Biochemist: The target is a cyclase from an Actinomycetes bacterium.

Target sequence: MSGHIMATLFIQHDVEDYDIWYAGYVSAEDLRQAHGYISKSLYRLEGSPNTIAAIHTFANRDQAAAFRDDPRLIERMHNIGVIGIPRVELYVEQE

Starting minibinder: MTKEEKAFEEFKKIVKRYQSGELSDEELEKKSEKFAKKNAKYFDEKDTIDGLVFALQYHAANDLR

Co-folded model of the target and the binder:
């Protein structure tokens, strides 16, 4: 377990309408499951609640990278009301 | 390869051609529209033409970390 480095995909973007976006986020569970994510967390920026941080954790870097690189991730973001340029960053666990 | 797999590989190929400097911004825009119109059914059925154009341009312009 300690020899397996987990990875996190950090996603930050604005949304036009949170309730519409959130419904689409929930429906995207099929894509998250296809990539084997371990956990997810969702945050709204204090003072600017239509700025969203979504964090997904994976068992290893390769799974996180596959989710990051799947064209459907960015495609679905656009389709559910993400606006501007999404920030999508892969972080590896520091032991 | 299935048609879906070929579409995903072509997506990646267009991205690489742009990042290598082979494609101009205008060429990327035109190829993105053509790609999306041809291949939308292999990705997300809902509003995928616009979404797929955005996804291709995003991946081409952003070196994902």
């Amino acid at each position: 377990m300690s020899g397996h480095i987990m990875a996190t995909l950090f996603i930050q973007h604005d949304v036009e309408d949170y309730d519409i976006w959130y419904a689409g986020y929930v429906s995207a569970e099929d894509l998250r499951q296809a990539h084997g994510y371990i956990s997810k967390s969702l945050y709204r920026l204090e003072g600017s609640p239509n700025t969203i941080a979504a964090i997904h954790t994976f068992a290893n870097r390769d799974q996180a990278a596959a989710f990051r690189d799947d064209p459907r991730l960015i495609e679905r973001m656009h389709n559910i009301g993400v606006i501007g340029i999404p920030r999508v960053e892969l972080y590896v666990e520091q032991e | 390869m299935t048609k879906e797999e070929k579409a995903f590989e072509e997506f990646k190929k267009i991205v690489k051609r742009y990042q290598s400097g082979e494609l101009s911004d205008e060429e990327l825009e035109k190829k993105s529209e053509k790609f999306a119109k041809k291949n939308a059914k292999y990705f997300d059925e809902k509003d995928t033409i616009d979404g797929l154009v955005f996804a291709l341009q995003y991946h081409a312009a952003n070196d994902l970390r």

Structural biologist: Every structure and effect we discuss is computed by prediction, not measured.

Biochemist: The first step is F11L, in the binder's first helix. Would you label it beneficial, detrimental or neutral?

Structural biologist: Detrimental, with a large predicted loss. F11 rests against the target's P71, and with leucine the model finds no convincing way to dock the binder. Aromatic rings pack well against proline, so leucine may be a poor substitute in this arrangement. The starting design remains the incumbent.

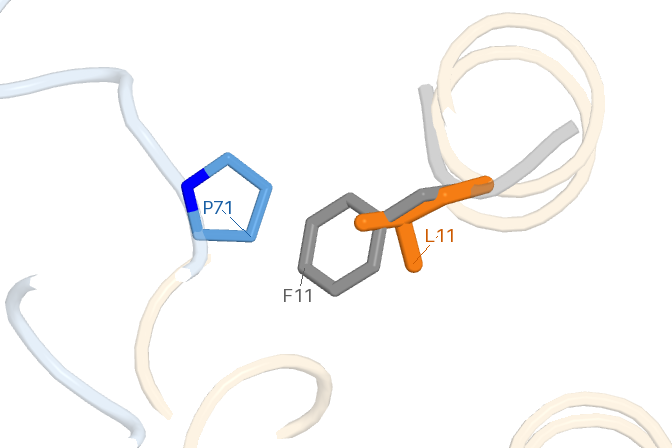
F11L beside target P71, on the earlier pose, with the old side chain gray, the new one orange and target residues blue. The close-ups each come from a single predicted structure, whose polar contacts are dashed; some don't hold up in repeat predictions, and the text doesn't count them.

Biochemist: Is D47H together with H59T a downgrade from the incumbent?

Structural biologist: Yes, a steep predicted downgrade. Binder D47, in a loop, only grazes target N79, while H59, in the third helix, lies against target D69 and I74. The variant has no reliable pose. Threonine may be too short to replace the histidine ring, but either mutation could be responsible.

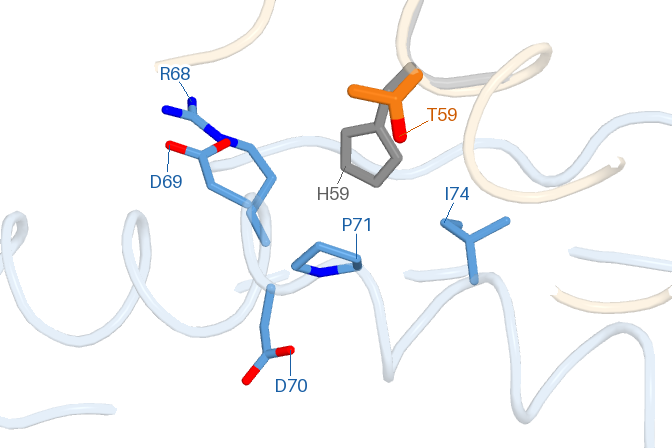
H59T on the earlier pose, with target R68, D69, D70, P71 and I74.

Biochemist: Would D44Q compromise the binder's hold?

Structural biologist: Yes, severely, according to the prediction. Loop residue D44 packs against target E75, makes a backbone hydrogen bond with it and forms a salt bridge with target R76. Glutamine lacks the charge for that bridge, which may be why the variant cannot be placed with confidence.

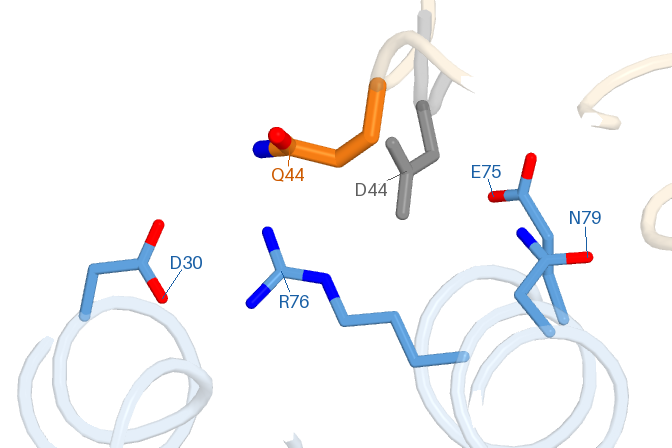
D44Q with target D30, E75, R76 and N79.

Biochemist: Good or bad for binding: E4R with K46Y?

Structural biologist: Good, with a large predicted gain, and the pair becomes the incumbent. Position 4, in the first helix, has no stable target contact before or after. In the loop, K46 only brushes target N79, whereas Y46 lies against P71 and E75, offering a broad ring to the proline and the glutamate's hydrocarbon stem.

The pose also shifts. Binder F11 and F43 leave P71, and D44 loses its salt bridge. Instead, binder E45 meets P71, and D47 makes a backbone hydrogen bond with E75, despite their like charges. Tyrosine is the more obvious explanation, but this step cannot separate the mutations.

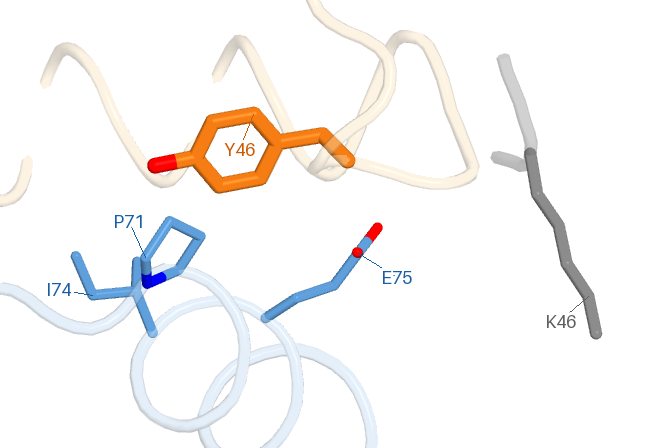
K46Y with target P71, I74 and E75, the old binder laid onto the new pose.

Biochemist: Which label fits Y46R with D47I?

Structural biologist: Strongly detrimental, by prediction. R46 gives up the tyrosine's packing to hydrogen bond with target S27 and form a salt bridge with D30, which also brings it near the positive R76. I47 touches E75 but loses the backbone hydrogen bond. The pose moves: binder F8 gains target D69 and P71, but E45 leaves P71 and F54 loses target M77 and I85. The new contacts apparently do not repay the lost ones.

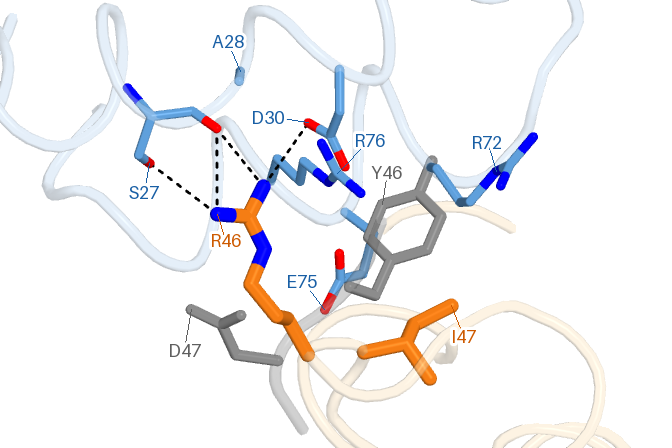
Y46R and D47I with target S27, D30, E75 and R76, the old binder laid onto the new pose.

Biochemist: Should we consider D63Y a downgrade?

Structural biologist: Yes, a large one in the model. Binder D63, in the loop near the chain's end, sits close to target D69. Removing that like-charge pairing sounds helpful, but tyrosine finds no lasting contact in its place. The contacts do not explain so large a drop.

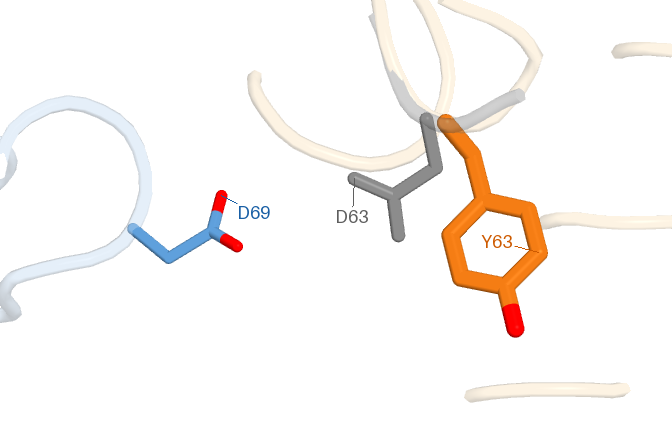
D63Y with target D69.

Biochemist: Is F54N likely to loosen the hold?

Structural biologist: Yes, it is predicted to be plainly weaker. From the binder's third helix, F54 fills a largely hydrophobic patch formed by target I74, M77, H78, I85 and P86. Asparagine keeps contact with H78 and hydrogen bonds to the backbone of I74, but leaves the rest. That bond seems a poor exchange for burying a ring.

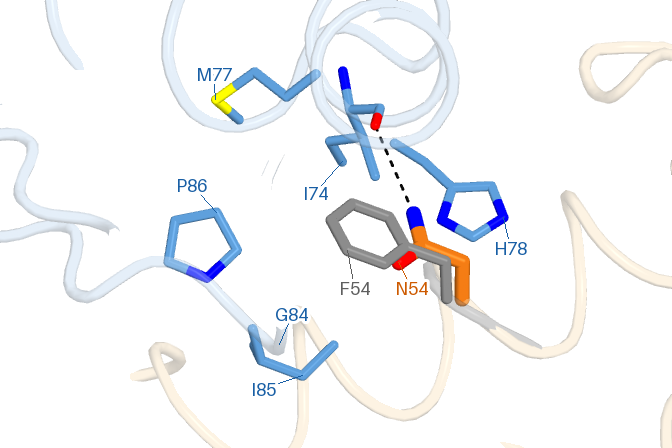
F54N with target I74, M77, H78, I85 and P86.

Biochemist: And F54G with N62L, good or bad?

Structural biologist: Very bad, the prediction says. Glycine removes the ring from that patch and tends to destabilize helices. Farther along the same helix, N62 packs against target V88 and hydrogen bonds to the backbone of P86 and V88, which leucine's side chain cannot do. No credible pose emerges, and both mutations may contribute.

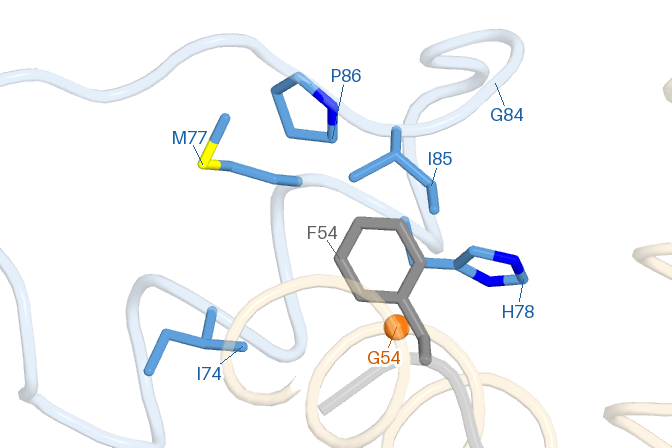
F54G with target I74, M77, H78, I85 and P86.

Biochemist: Is Y46N beneficial, detrimental or neutral?

Structural biologist: Detrimental, by a wide computed margin. Asparagine hydrogen bonds to target E75, but the tyrosine's packing against P71 and E75 disappears, as does binder T48's backbone hydrogen bond with E75. This single mutation suggests that the ring matters, perhaps partly by positioning the surrounding loop.

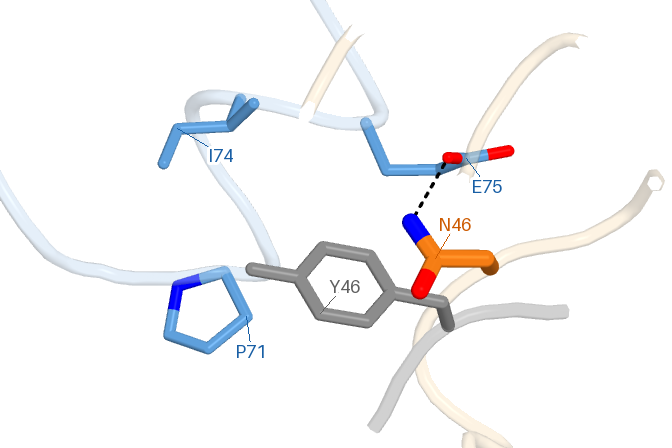
Y46N with target P71, I74 and E75.

Biochemist: Does D47E count as a downgrade?

Structural biologist: No, a clear predicted upgrade, and we carry it forward. Both residues make the backbone hydrogen bond with target E75, and both put a negative charge near it. The longer glutamate might give its charge more freedom to turn away, but the contacts themselves show no reason for the gain.

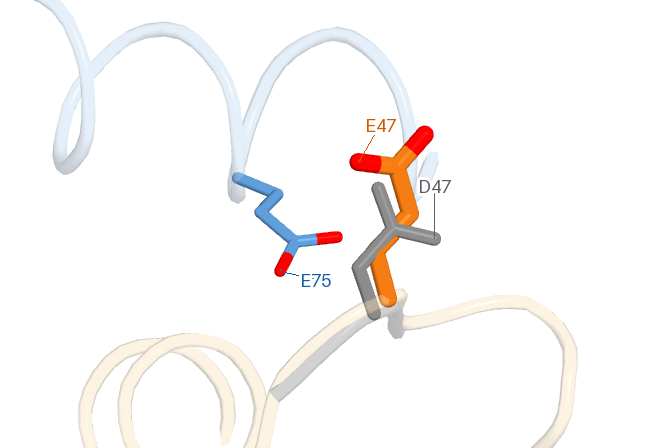
D47E with target E75.

Biochemist: Would F8K compromise the hold?

Structural biologist: Unlikely; the predicted hold stays about the same. In the incumbent's pose, this first-helix position has no persistent target contact as phenylalanine or lysine, which fits the lack of effect. We keep F8.

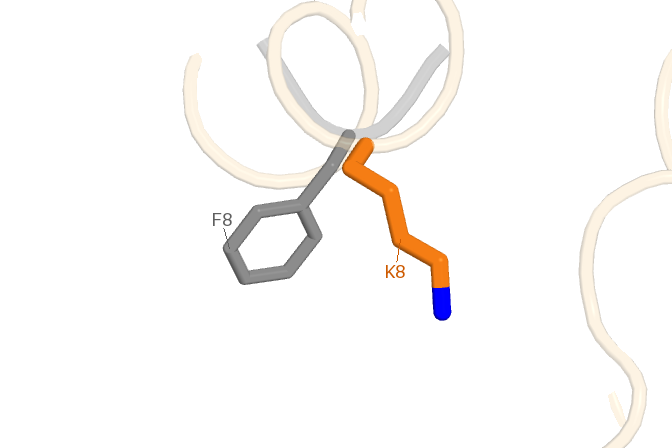
F8K, with no target residue close enough to draw.

Biochemist: Is E33K good or bad for binding?

Structural biologist: Bad, with a large predicted loss. Neither residue, in the binder's second helix, makes steady contact with the target. Elsewhere, binder T48 loses its hydrogen bonds with target E75, while binder Y58 gains contact with M77. The charge reversal may disturb the loop indirectly, though the route is unclear.

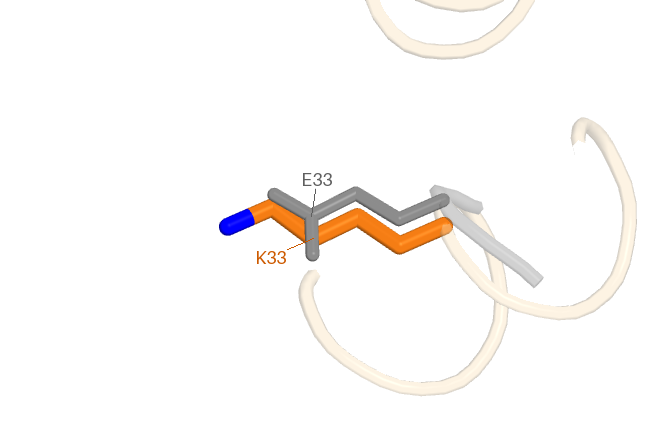
E33K, with no target residue close enough to draw.

Biochemist: How would you label D50A with A55M?

Structural biologist: Heavily detrimental in the prediction. Both lie in the binder's third helix, where D50 lightly touches target H78 and A55 skims I74. The variant has no dependable pose. Methionine could crowd the interface, or losing aspartate could unsettle the start of the helix; we cannot tell which.

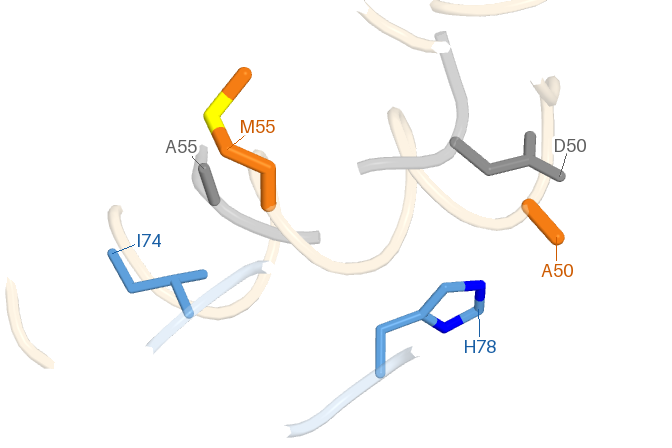
A55M and D50A with target I74 and H78.

Biochemist: Is F54S with Y58W a downgrade from the incumbent?

Structural biologist: Yes, a major predicted downgrade. Serine cannot fill the hydrophobic patch as F54 does. One helical turn away, binder Y58 packs against target I74, P86 and V88 and hydrogen bonds to the backbone of R68. Tryptophan is bulkier and lacks tyrosine's hydroxyl. The model cannot settle on a pose, but since F54 changes too, tryptophan's own effect is unknown.

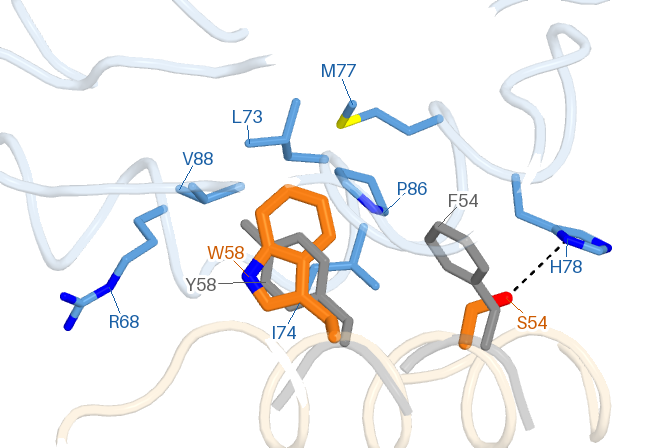
Y58W and F54S with target R68, I74, M77, H78, P86 and V88.

Biochemist: Would E45A with A55V weaken the hold?

Structural biologist: Yes, it is expected to weaken greatly. Alanine shortens binder E45, which leans on target P71, while valine adds a branched side chain beside I74 and suits a helix less well. Docking again becomes uncertain. Both variants that enlarge A55 fare poorly, hinting at limited room, though each carries another mutation.

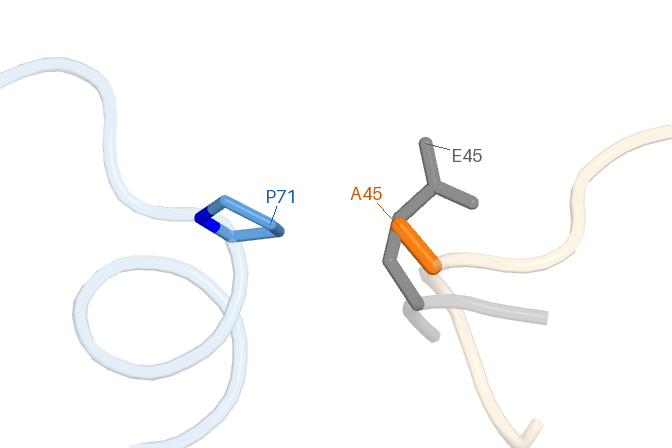
E45A with target P71.

Biochemist: Good or bad: D63Y again, now with E47 in place?

Structural biologist: Bad, and again the predicted loss is large. Tyrosine removes the negative charge near target D69 but makes no stable contact, and binder Y58 picks up M77 to no evident benefit. The result holds in both backgrounds, though its cause remains unexplained.

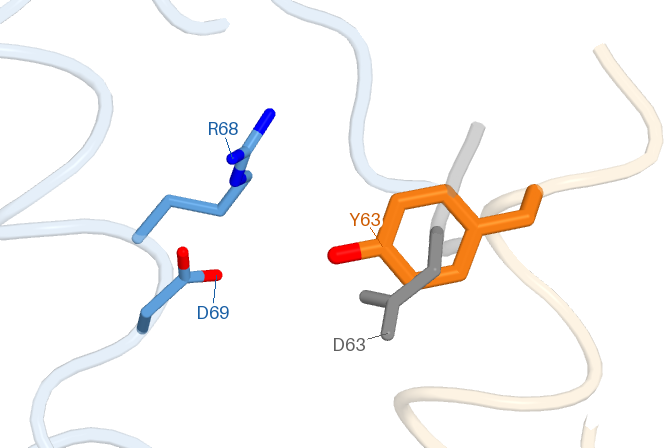
D63Y with target R68 and D69.

Biochemist: What label goes with Y46H?

Structural biologist: Detrimental, and sharply so in the model. Like asparagine, histidine hydrogen bonds to target E75 but loses the packing against P71 and E75. Binder T48's hydrogen bonds with E75 go too. A smaller, more polar ring apparently cannot stand in for tyrosine.

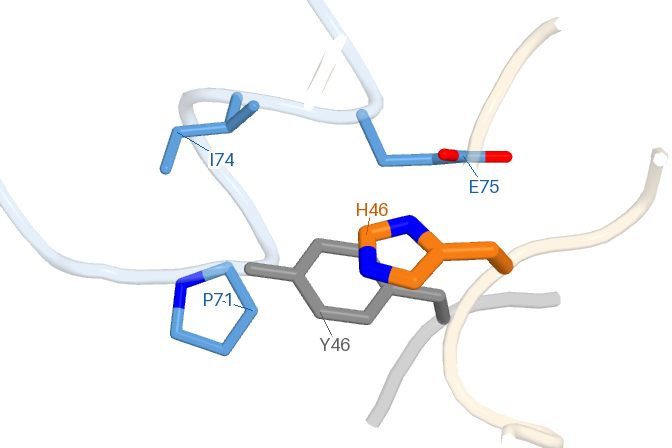
Y46H with target P71, I74 and E75.

Biochemist: Should A40K be considered a downgrade?

Structural biologist: No, a clear predicted upgrade, and it becomes the incumbent. Neither alanine nor lysine at this second-helix position holds a target contact. Binder E47 is no longer close in charge to target E75, so the gain may reflect eased repulsion. Binder Y58 also gains M77, but that happens in poorer variants too, so it is a weak explanation.

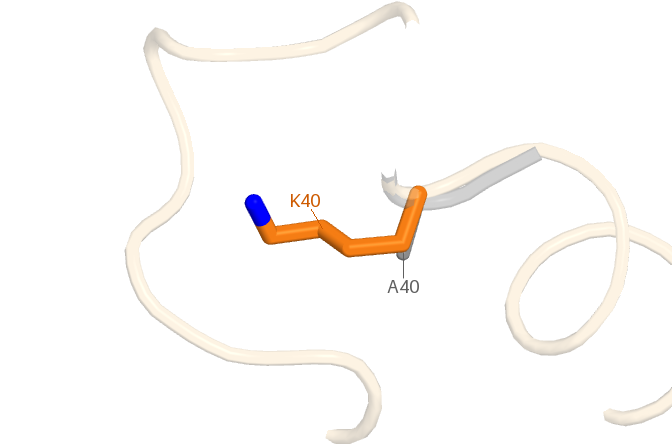
A40K, with no target residue close enough to draw.

Biochemist: Which design comes out best overall?

Structural biologist: The one carrying E4R, A40K, K46Y and D47E. It is predicted to bind far better than the start, with a confidently modelled interface.

Final sequence: MTKREKAFEEFKKIVKRYQSGELSDEELEKKSEKFAKKNKKYFDEYETIDGLVFALQYHAANDLR

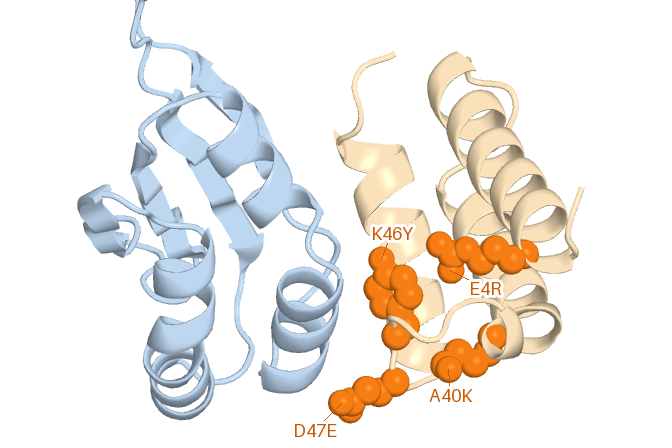
The final complex, with the target pale blue, the binder pale orange and side chains that differ from the start as orange spheres.

Biochemist: What does this target want from a binder?

Structural biologist: The predictions favor large aromatic side chains on its nonpolar surfaces, with hydrogen bonds around them. In the binder's loop, that means tyrosine at 46 against target P71 and E75, flanked by E45 on P71 and by E47 and T48 bonding to E75. At 47, glutamate is preferred to aspartate.

In the third helix, they favor phenylalanine at 54, covering target I74, M77, H78, I85 and P86. The best design also keeps Y58, which packs beside it and bonds to the target's R68 backbone, H59 against D69 and I74, and N62 bonding to the backbone of P86 and V88. Those are only changed in pairs, so their individual importance is less certain. Binder D50 and Q57 add packing against H78 and I85. Away from the interface, lysine is favored over alanine at 40.

The predictions argue against trading the packing at binder positions 46 or 54 for a smaller residue's hydrogen bond, against tyrosine at 63 and lysine at 33, and more tentatively against extra bulk at 55.